# Designing a minibinder against a response regulator from Chelativorans

Target sequence: MNQVLVVADSPILRIVVARTLERIYLKPIPVRPDVAVTTLASRRPSTVIFDAATDDEFLDPLLAELSRLRRGSQEVLPRVLMIEEPDQEDLKPGFAGLVDARIAKPITPDTLQPVIERLIGR

Starting binder: MYEEFRSLLTPDERKLFEELYNYAERVLRHPGMKDPEAPALKMALGWAESEADIAQEGKARRTAQNLYGKLRAFLKREIGL

The two are predicted to dock like this:
Amino acid sequence: MNQVLVVADSPILRIVVARTLERIYLKPIPVRPDVAVTTLASRRPSTVIFDAATDDEFLDPLLAELSRLRRGSQEVLPRVLMIEEPDQEDLKPGFAGLVDARIAKPITPDTLQPVIERLIGR
Amino acid sequence: MYEEFRSLLTPDERKLFEELYNYAERVLRHPGMKDPEAPALKMALGWAESEADIAQEGKARRTAQNLYGKLRAFLKREIGL
């Protein structure tokens, strides 16, 4: 219930998100995109935070698996936060309803924390 | 200080450093900021330490450890960190 998968190719994004999660007593699982789906399957986090700049090769399978999991969940879990560029293009149409919250870069622990807290019901 | 420090790094260390420093500068940018260099270097030092702590792969961890050590020593010498 307290595990959060953090998917980003960028080290700084993984750092900022992981440290923010630790501040609020959540367990970050920071990963590169190429292992995101397998980690999602093995760790079963209740929340996923991902960088929208992730290459489609890795992003599409991740989003497809998240969509599958949420359709099977009455509580609509995992919850999904997307990190985006200020001018981010929309996700492909099949994924538009997947994202529960969005935050634009640059992120800091101070700007990210309230978004995460709202997302998880704190 | 930025260019001098950058010249001390291996290619892998430099790539990481530039990413951390550029993000730090972006976060610190505001109209009243006269010289963000020292604050951005200090912020990058903290993030290098964090990467050394959380990196999943040994190469990434060692790169971050080396960057952290070099940057800490540099800042200690230059500004009395």

All structures here are computed rather than measured, as is every gain, loss or lack of change described.

## Variant 1

Problem: The binder's Y23, in helix 2, packs against target I12 and P106 and hydrogen-bonds to the backbone of I107. How does the swap Y23L compare with the parent sequence, meaning the best design so far?

Solution: It ranks far lower, and no reliable pose emerges. Leucine has neither the ring nor the hydroxyl, so it probably cannot both cover I12 and reach the target backbone.

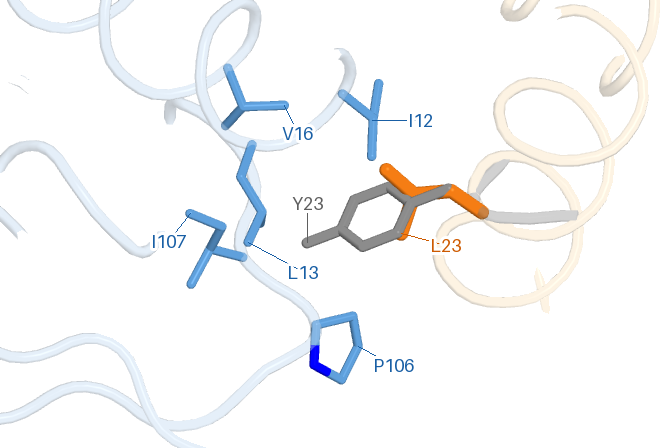
Y23L beside target I12, P106 and I107, with the old side chain gray, the new one orange and target residues blue. Only one of the repeated predictions is pictured each time, with dashes for its possible hydrogen bonds; the text follows the consensus of the predictions, so the two can differ.

## Variant 2

Problem: In binder helix 3, W47 rests on target I12 and I15. What does W47Y do?

Solution: The swap is predicted to be very helpful, and this variant becomes the parent sequence. Y47 touches the same two isoleucines. Binder I54 gains contact with target R14, while binder E19, Y23 and V27 lose their packing on P11, P106 and T108, respectively. The smaller ring may let the helices settle differently, though the contacts alone do not explain so large a gain.

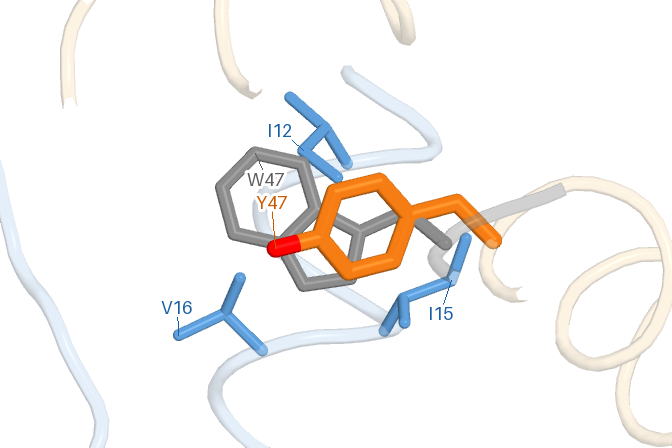
W47Y with target I12, I15 and V16.

## Variant 3

Problem: Binder R26, in helix 2, lies against target P106, and D53, in helix 3, forms a salt bridge with target R19. How does R26W/D53E fare?

Solution: It is predicted to bind better, and both swaps are carried forward. W26 covers T108 as well as P106, and E53 keeps the salt bridge. A broad ring plausibly suits this target loop, but neither swap is tested alone.

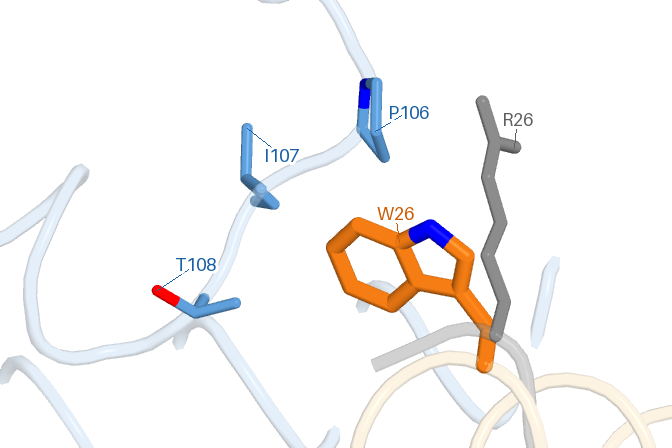
R26W with target P106, I107 and T108.

## Variant 4

Problem: In binder helix 2, E19 hydrogen-bonds to target S10 and packs on S10 and I12, while L20 also touches I12. What follows from E19V/L20Q?

Solution: The pair is computed to be strongly unfavorable, leaving the binder's placement uncertain. Valine cannot make the hydrogen bond, and glutamine puts a polar group against a hydrophobic side chain. Either could be responsible.

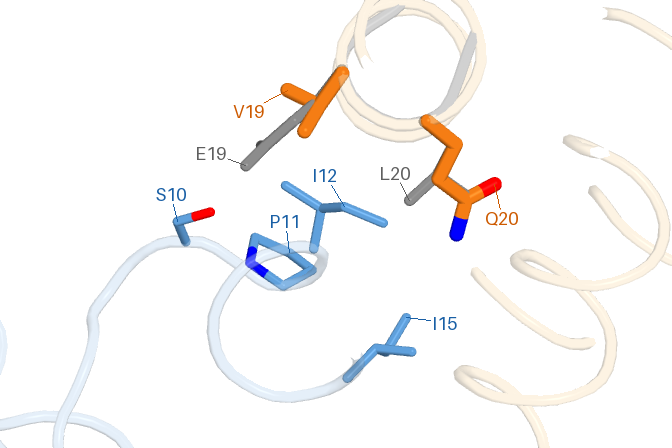
E19V/L20Q with target S10, P11, I12 and I15.

## Variant 5

Problem: E19D keeps the charge of the binder residue that hydrogen-bonds to target S10, but shortens it by one carbon. What is the effect?

Solution: This variant ranks lower than the parent sequence. D19 only grazes target P11 and I12, and the bond to S10 is gone. Reach seems to matter here, since charge alone does not preserve the contact.

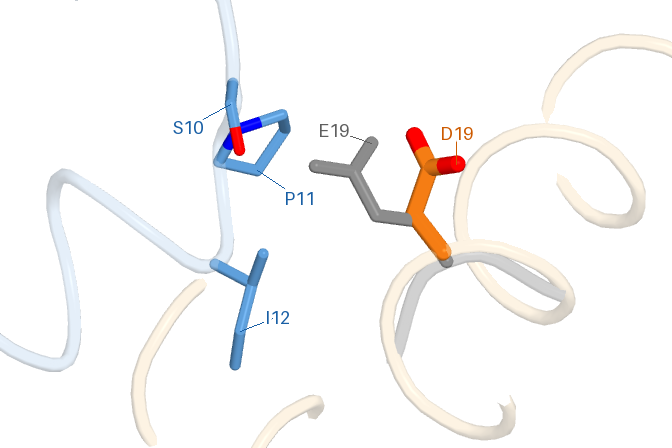
E19D with target S10, P11 and I12.

## Variant 6

Problem: Binder Y47 sits on target I12 and I15, and E53 pairs with target R19. How does Y47Q/E53K compare?

Solution: Much worse binding is predicted, with no dependable pose. Glutamine removes a ring from the hydrophobic patch, and lysine brings a positive charge toward an arginine. Both are plausible costs, and they cannot be separated here.

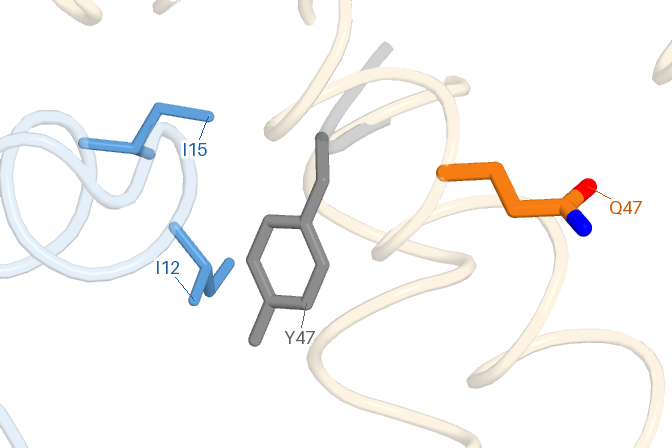
Y47Q with target I12 and I15.

## Variant 7

Problem: Binder Y23 now packs on target I12 and V16 and still bonds to the I107 backbone. In helix 3, E51 forms a salt bridge with target R14. What does Y23F/E51P do?

Solution: It ranks far lower and finds no convincing position on the target. Phenylalanine lacks the hydrogen-bonding hydroxyl, while proline removes a charge and may distort the helix. The result therefore does not isolate the hydroxyl's value.

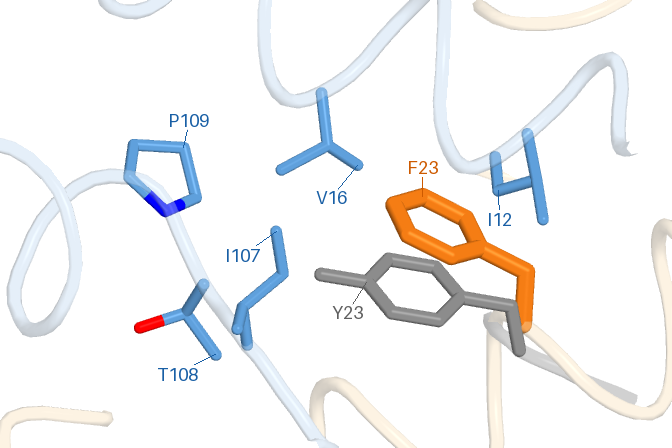
Y23F with target I12, V16 and I107.

## Variant 8

Problem: E19L puts a hydrophobic side chain where the binder's glutamate meets target S10 and I12. How does it fare?

Solution: The swap is predicted to be very harmful, and the complex cannot be modelled with confidence. Although I12 is nonpolar, any packing leucine offers apparently fails to replace the hydrogen bond to S10.

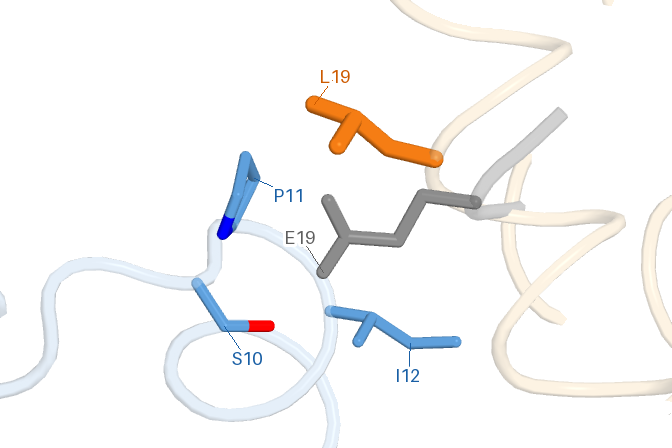
E19L with target S10, P11 and I12.

## Variant 9

Problem: Binder Y23 touches target I12 and V16 and bonds to the backbone of I107. What happens with the smaller polar ring of Y23H?

Solution: The variant is predicted to bind much worse. H23 still packs on I12 and V16, but the backbone hydrogen bond disappears. Histidine is probably too short to make it, which suggests that tyrosine supplies more than packing.

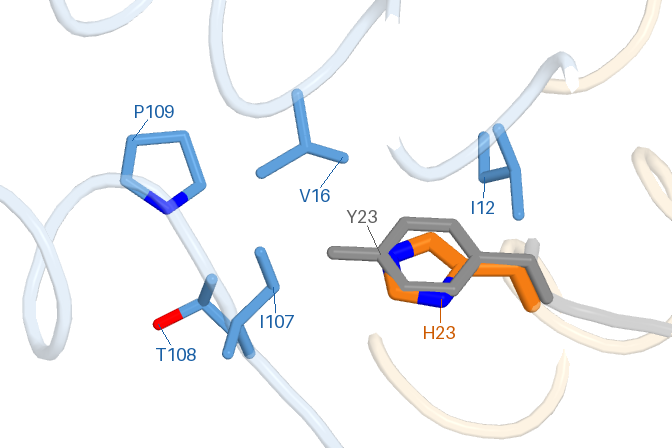
Y23H with target I12, V16 and I107.

## Variant 10

Problem: In binder helix 3, I54 packs against target R14, I15 and P30. What is the effect of trimming one carbon with I54V?

Solution: This is computed to be highly unfavorable. V54 keeps no consistent contact with the target, so isoleucine's extra length is likely needed to span the gap.

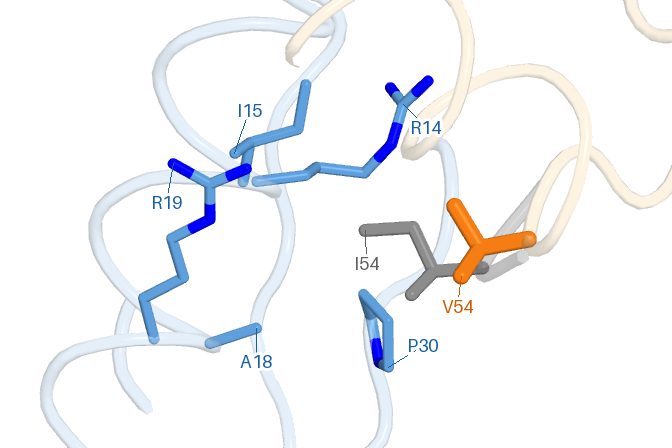
I54V with target R14, I15 and P30.

## Variant 11

Problem: Binder L16, in helix 2, rests on target P11. How does L16V compare with the parent sequence?

Solution: It ranks far lower. V16 of the binder scarcely reaches P11. Valine is shorter than leucine and less suited to helices, and either property may contribute.

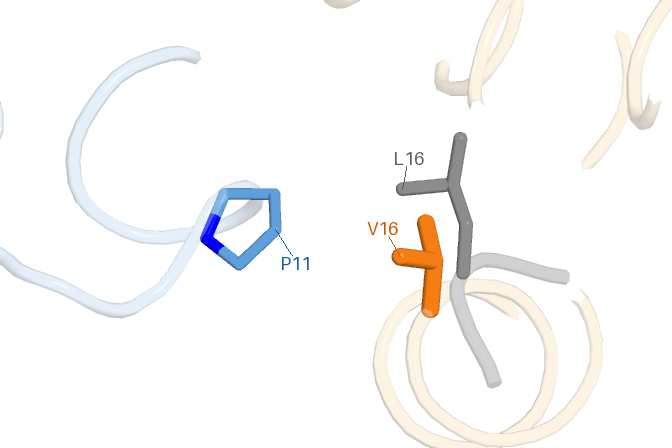
L16V with target P11.

## Variant 12

Problem: Binder E19 bonds to target S10, and Y47 covers target I12 and I15. What follows from E19D/Y47F?

Solution: Together the swaps are predicted to be very harmful. D19 has no lasting target contact, and F47 leaves I12 to lie on I15, V16, R19 and P109. Binder S50 and E51 gain packing on R19 and I15, respectively, but W26 loses T108, and the salt bridges from E51 to R14 and from E57 to R32 break. The binder appears to shift. E19D alone costs less, so losing the Y47 hydroxyl may add to the damage.

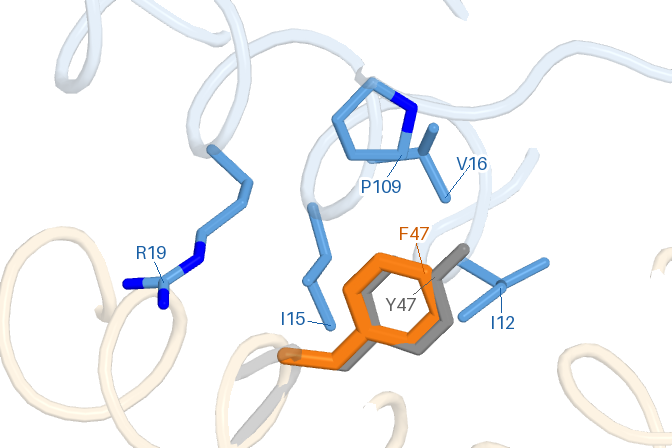
Y47F with target I12, I15, V16, R19 and P109.

## Variant 13

Problem: Binder E19 hydrogen-bonds to target S10, and E51 pairs with target R14. How does E19K/E51Y fare?

Solution: It is predicted to bind far worse, and its docking is unresolved. Two acidic contacts are removed at once, and the added positive charge probably suits this arginine-rich surface poorly.

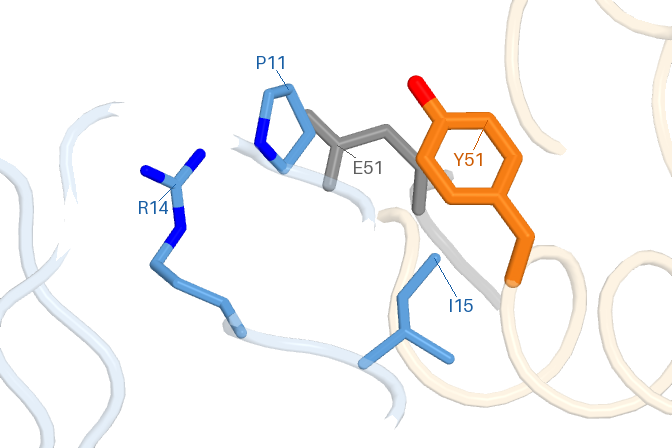
E51Y with target P11, R14 and I15.

## Variant 14

Problem: Binder E51 and E53 form salt bridges with target R14 and R19, respectively. What does E51R/E53T do?

Solution: The variant falls far down the ranking, without a trustworthy pose. R51 would likely repel R14, and threonine has no charge to offer R19. Their separate shares of the loss are unknown.

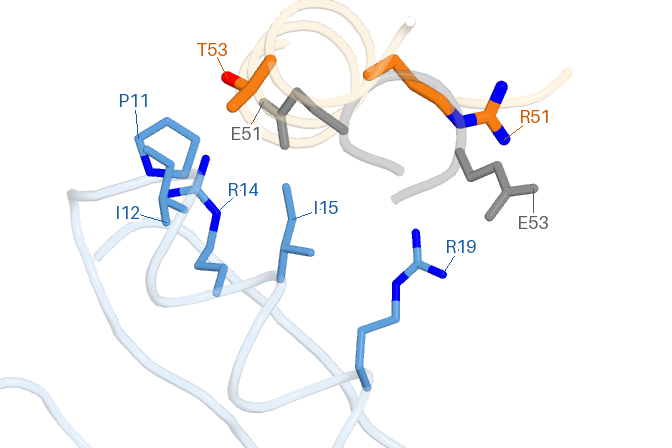
E51R/E53T with target R14, I15 and R19.

## Variant 15

Problem: Binder I54 packs on target R14, I15 and P30, and Q56, in the following loop, touches target V31. What is the effect of I54F/Q56F?

Solution: The pair is computed to be unfavorable. F54 moves onto A18, R19 and E22, while F56 lies against R14, P30, V31 and R32. Binder E19 loses its packing on S10, and E57 loses its salt bridge with R32. The rings find new partners, but seemingly at the expense of better ones.

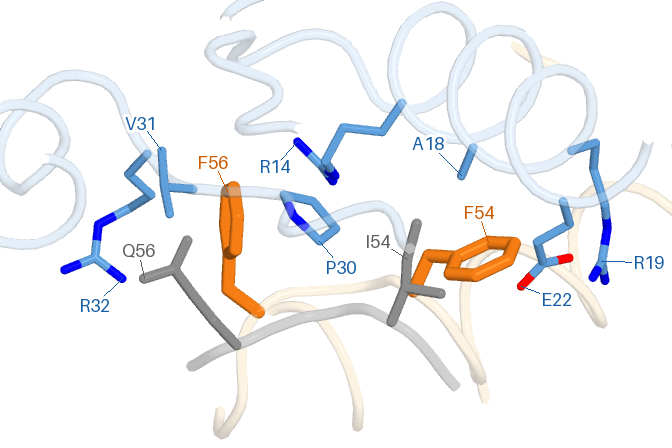
I54F/Q56F with target R14, A18, R19, E22, P30, V31 and R32.

## Variant 16

Problem: Binder E19 meets target S10 and I12, and Q56 meets target V31. How does E19V/Q56G compare?

Solution: It ranks much lower, with no clear binding arrangement. The lost bond to S10 is a likely cause, as with the other swaps at position 19. Glycine also removes the side chain next to V31 and may loosen the loop.

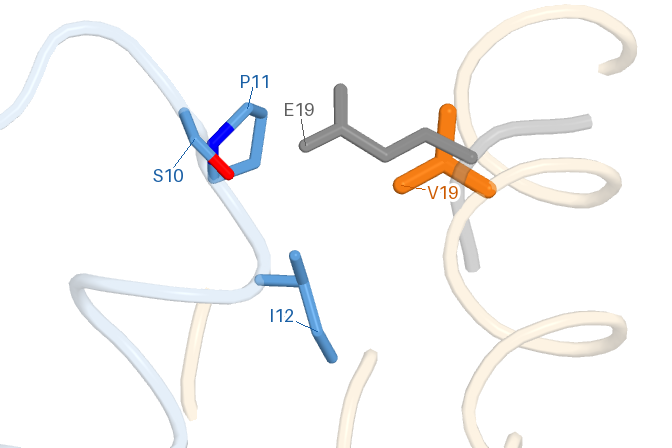
E19V with target S10, P11 and I12.

## Variant 17

Problem: E51W replaces the binder's salt-bridge partner for target R14 with a large aromatic ring. What happens?

Solution: The swap is predicted to be very harmful, and no pose is well supported. Tryptophan can stack against arginine, but here the lost charge, the added bulk or both seem to outweigh that possibility.

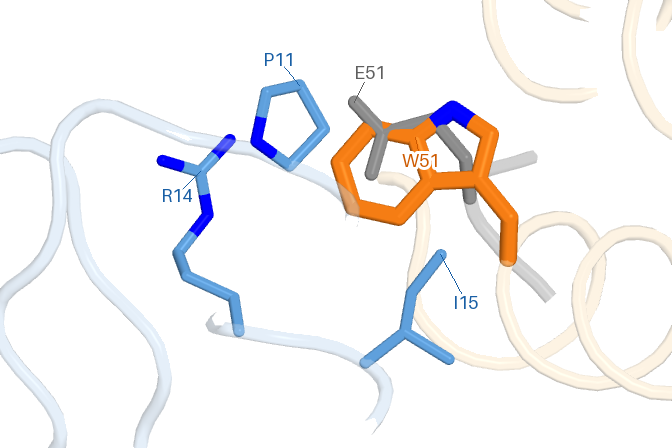
E51W with target P11, R14 and I15.

## Variant 18

Problem: Binder Y23 contacts target I12, V16 and the I107 backbone, while Y47 contacts I12 and I15. How does Y23W/Y47D fare?

Solution: Far worse binding is predicted, and the binder cannot be placed reliably. Tryptophan probably cannot reproduce tyrosine's hydrogen-bond geometry, and aspartate sets a charge against two isoleucines. Either swap could account for the drop.

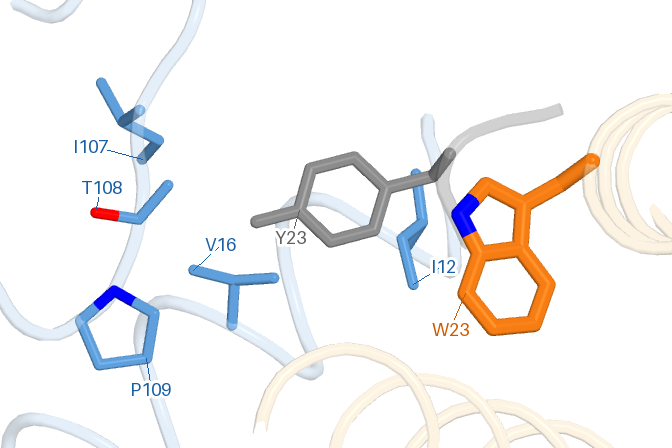
Y23W with target I12, V16 and I107.

## Variant 19

Problem: Binder L20, in helix 2, packs on target I12. What does L20F do?

Solution: It ranks higher and becomes the parent sequence. F20 touches P11 and I15 as well as I12. Binder E19 gains a hydrogen bond to the I12 backbone and loses its packing on S10, though it still bonds to that serine. The larger ring likely fills the hydrophobic patch more completely.

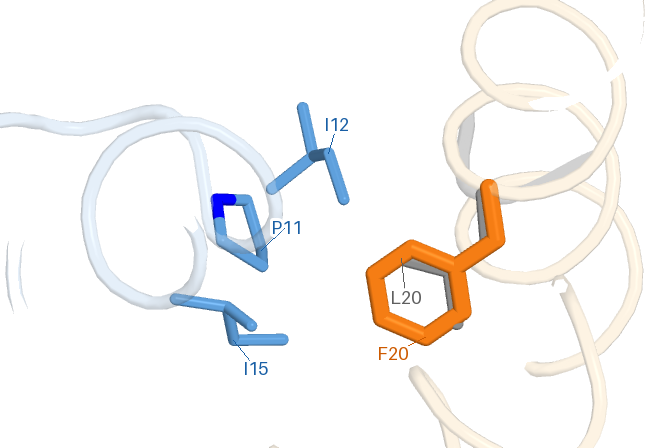
L20F with target P11, I12 and I15.

## The resulting design

The best design is variant 19, which carries L20F/R26W/W47Y/D53E. It ranks far higher than the starting binder, and its interface is predicted with confidence.

Final binder: MYEEFRSLLTPDERKLFEEFYNYAEWVLRHPGMKDPEAPALKMALGYAESEAEIAQEGKARRTAQNLYGKLRAFLKREIGL

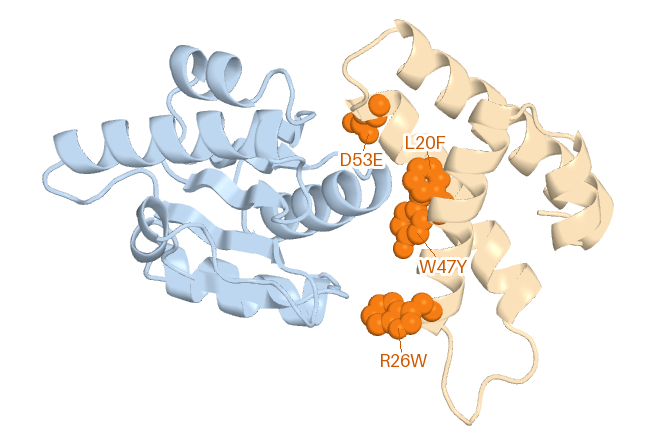
The whole final complex, with the target pale blue, the binder pale orange and the side chains that differ from the start as orange spheres.

## What the target wants

The predictions favor hydrophobic cover for target P11, I12, I15 and V16. On the binder, that means leucine at 16, phenylalanine at 20, tyrosines at 23 and 47, and isoleucine at 54. Size matters in both directions: position 20 benefits from a larger side chain, whereas 47 prefers tyrosine to tryptophan. W26 extends the cover to target P106 and T108, although its benefit is seen only together with D53E.

Around this patch, the predictions favor polar groups with the right reach. Binder E19 bonds to target S10 and the I12 backbone, and Y23 to the I107 backbone. Binder E51 and E57 pair with target R14 and R32. In the final model, target R19 is hydrogen-bonded by binder S50 and the G46 backbone, and the E53 salt bridge is no longer seen.

The computed results argue against shortening binder positions 16, 19 or 54, and against replacing Y23 or E51. Less certainly, because those swaps come in pairs, they also discourage small polar side chains on the isoleucine patch and positive charges facing the target's arginines.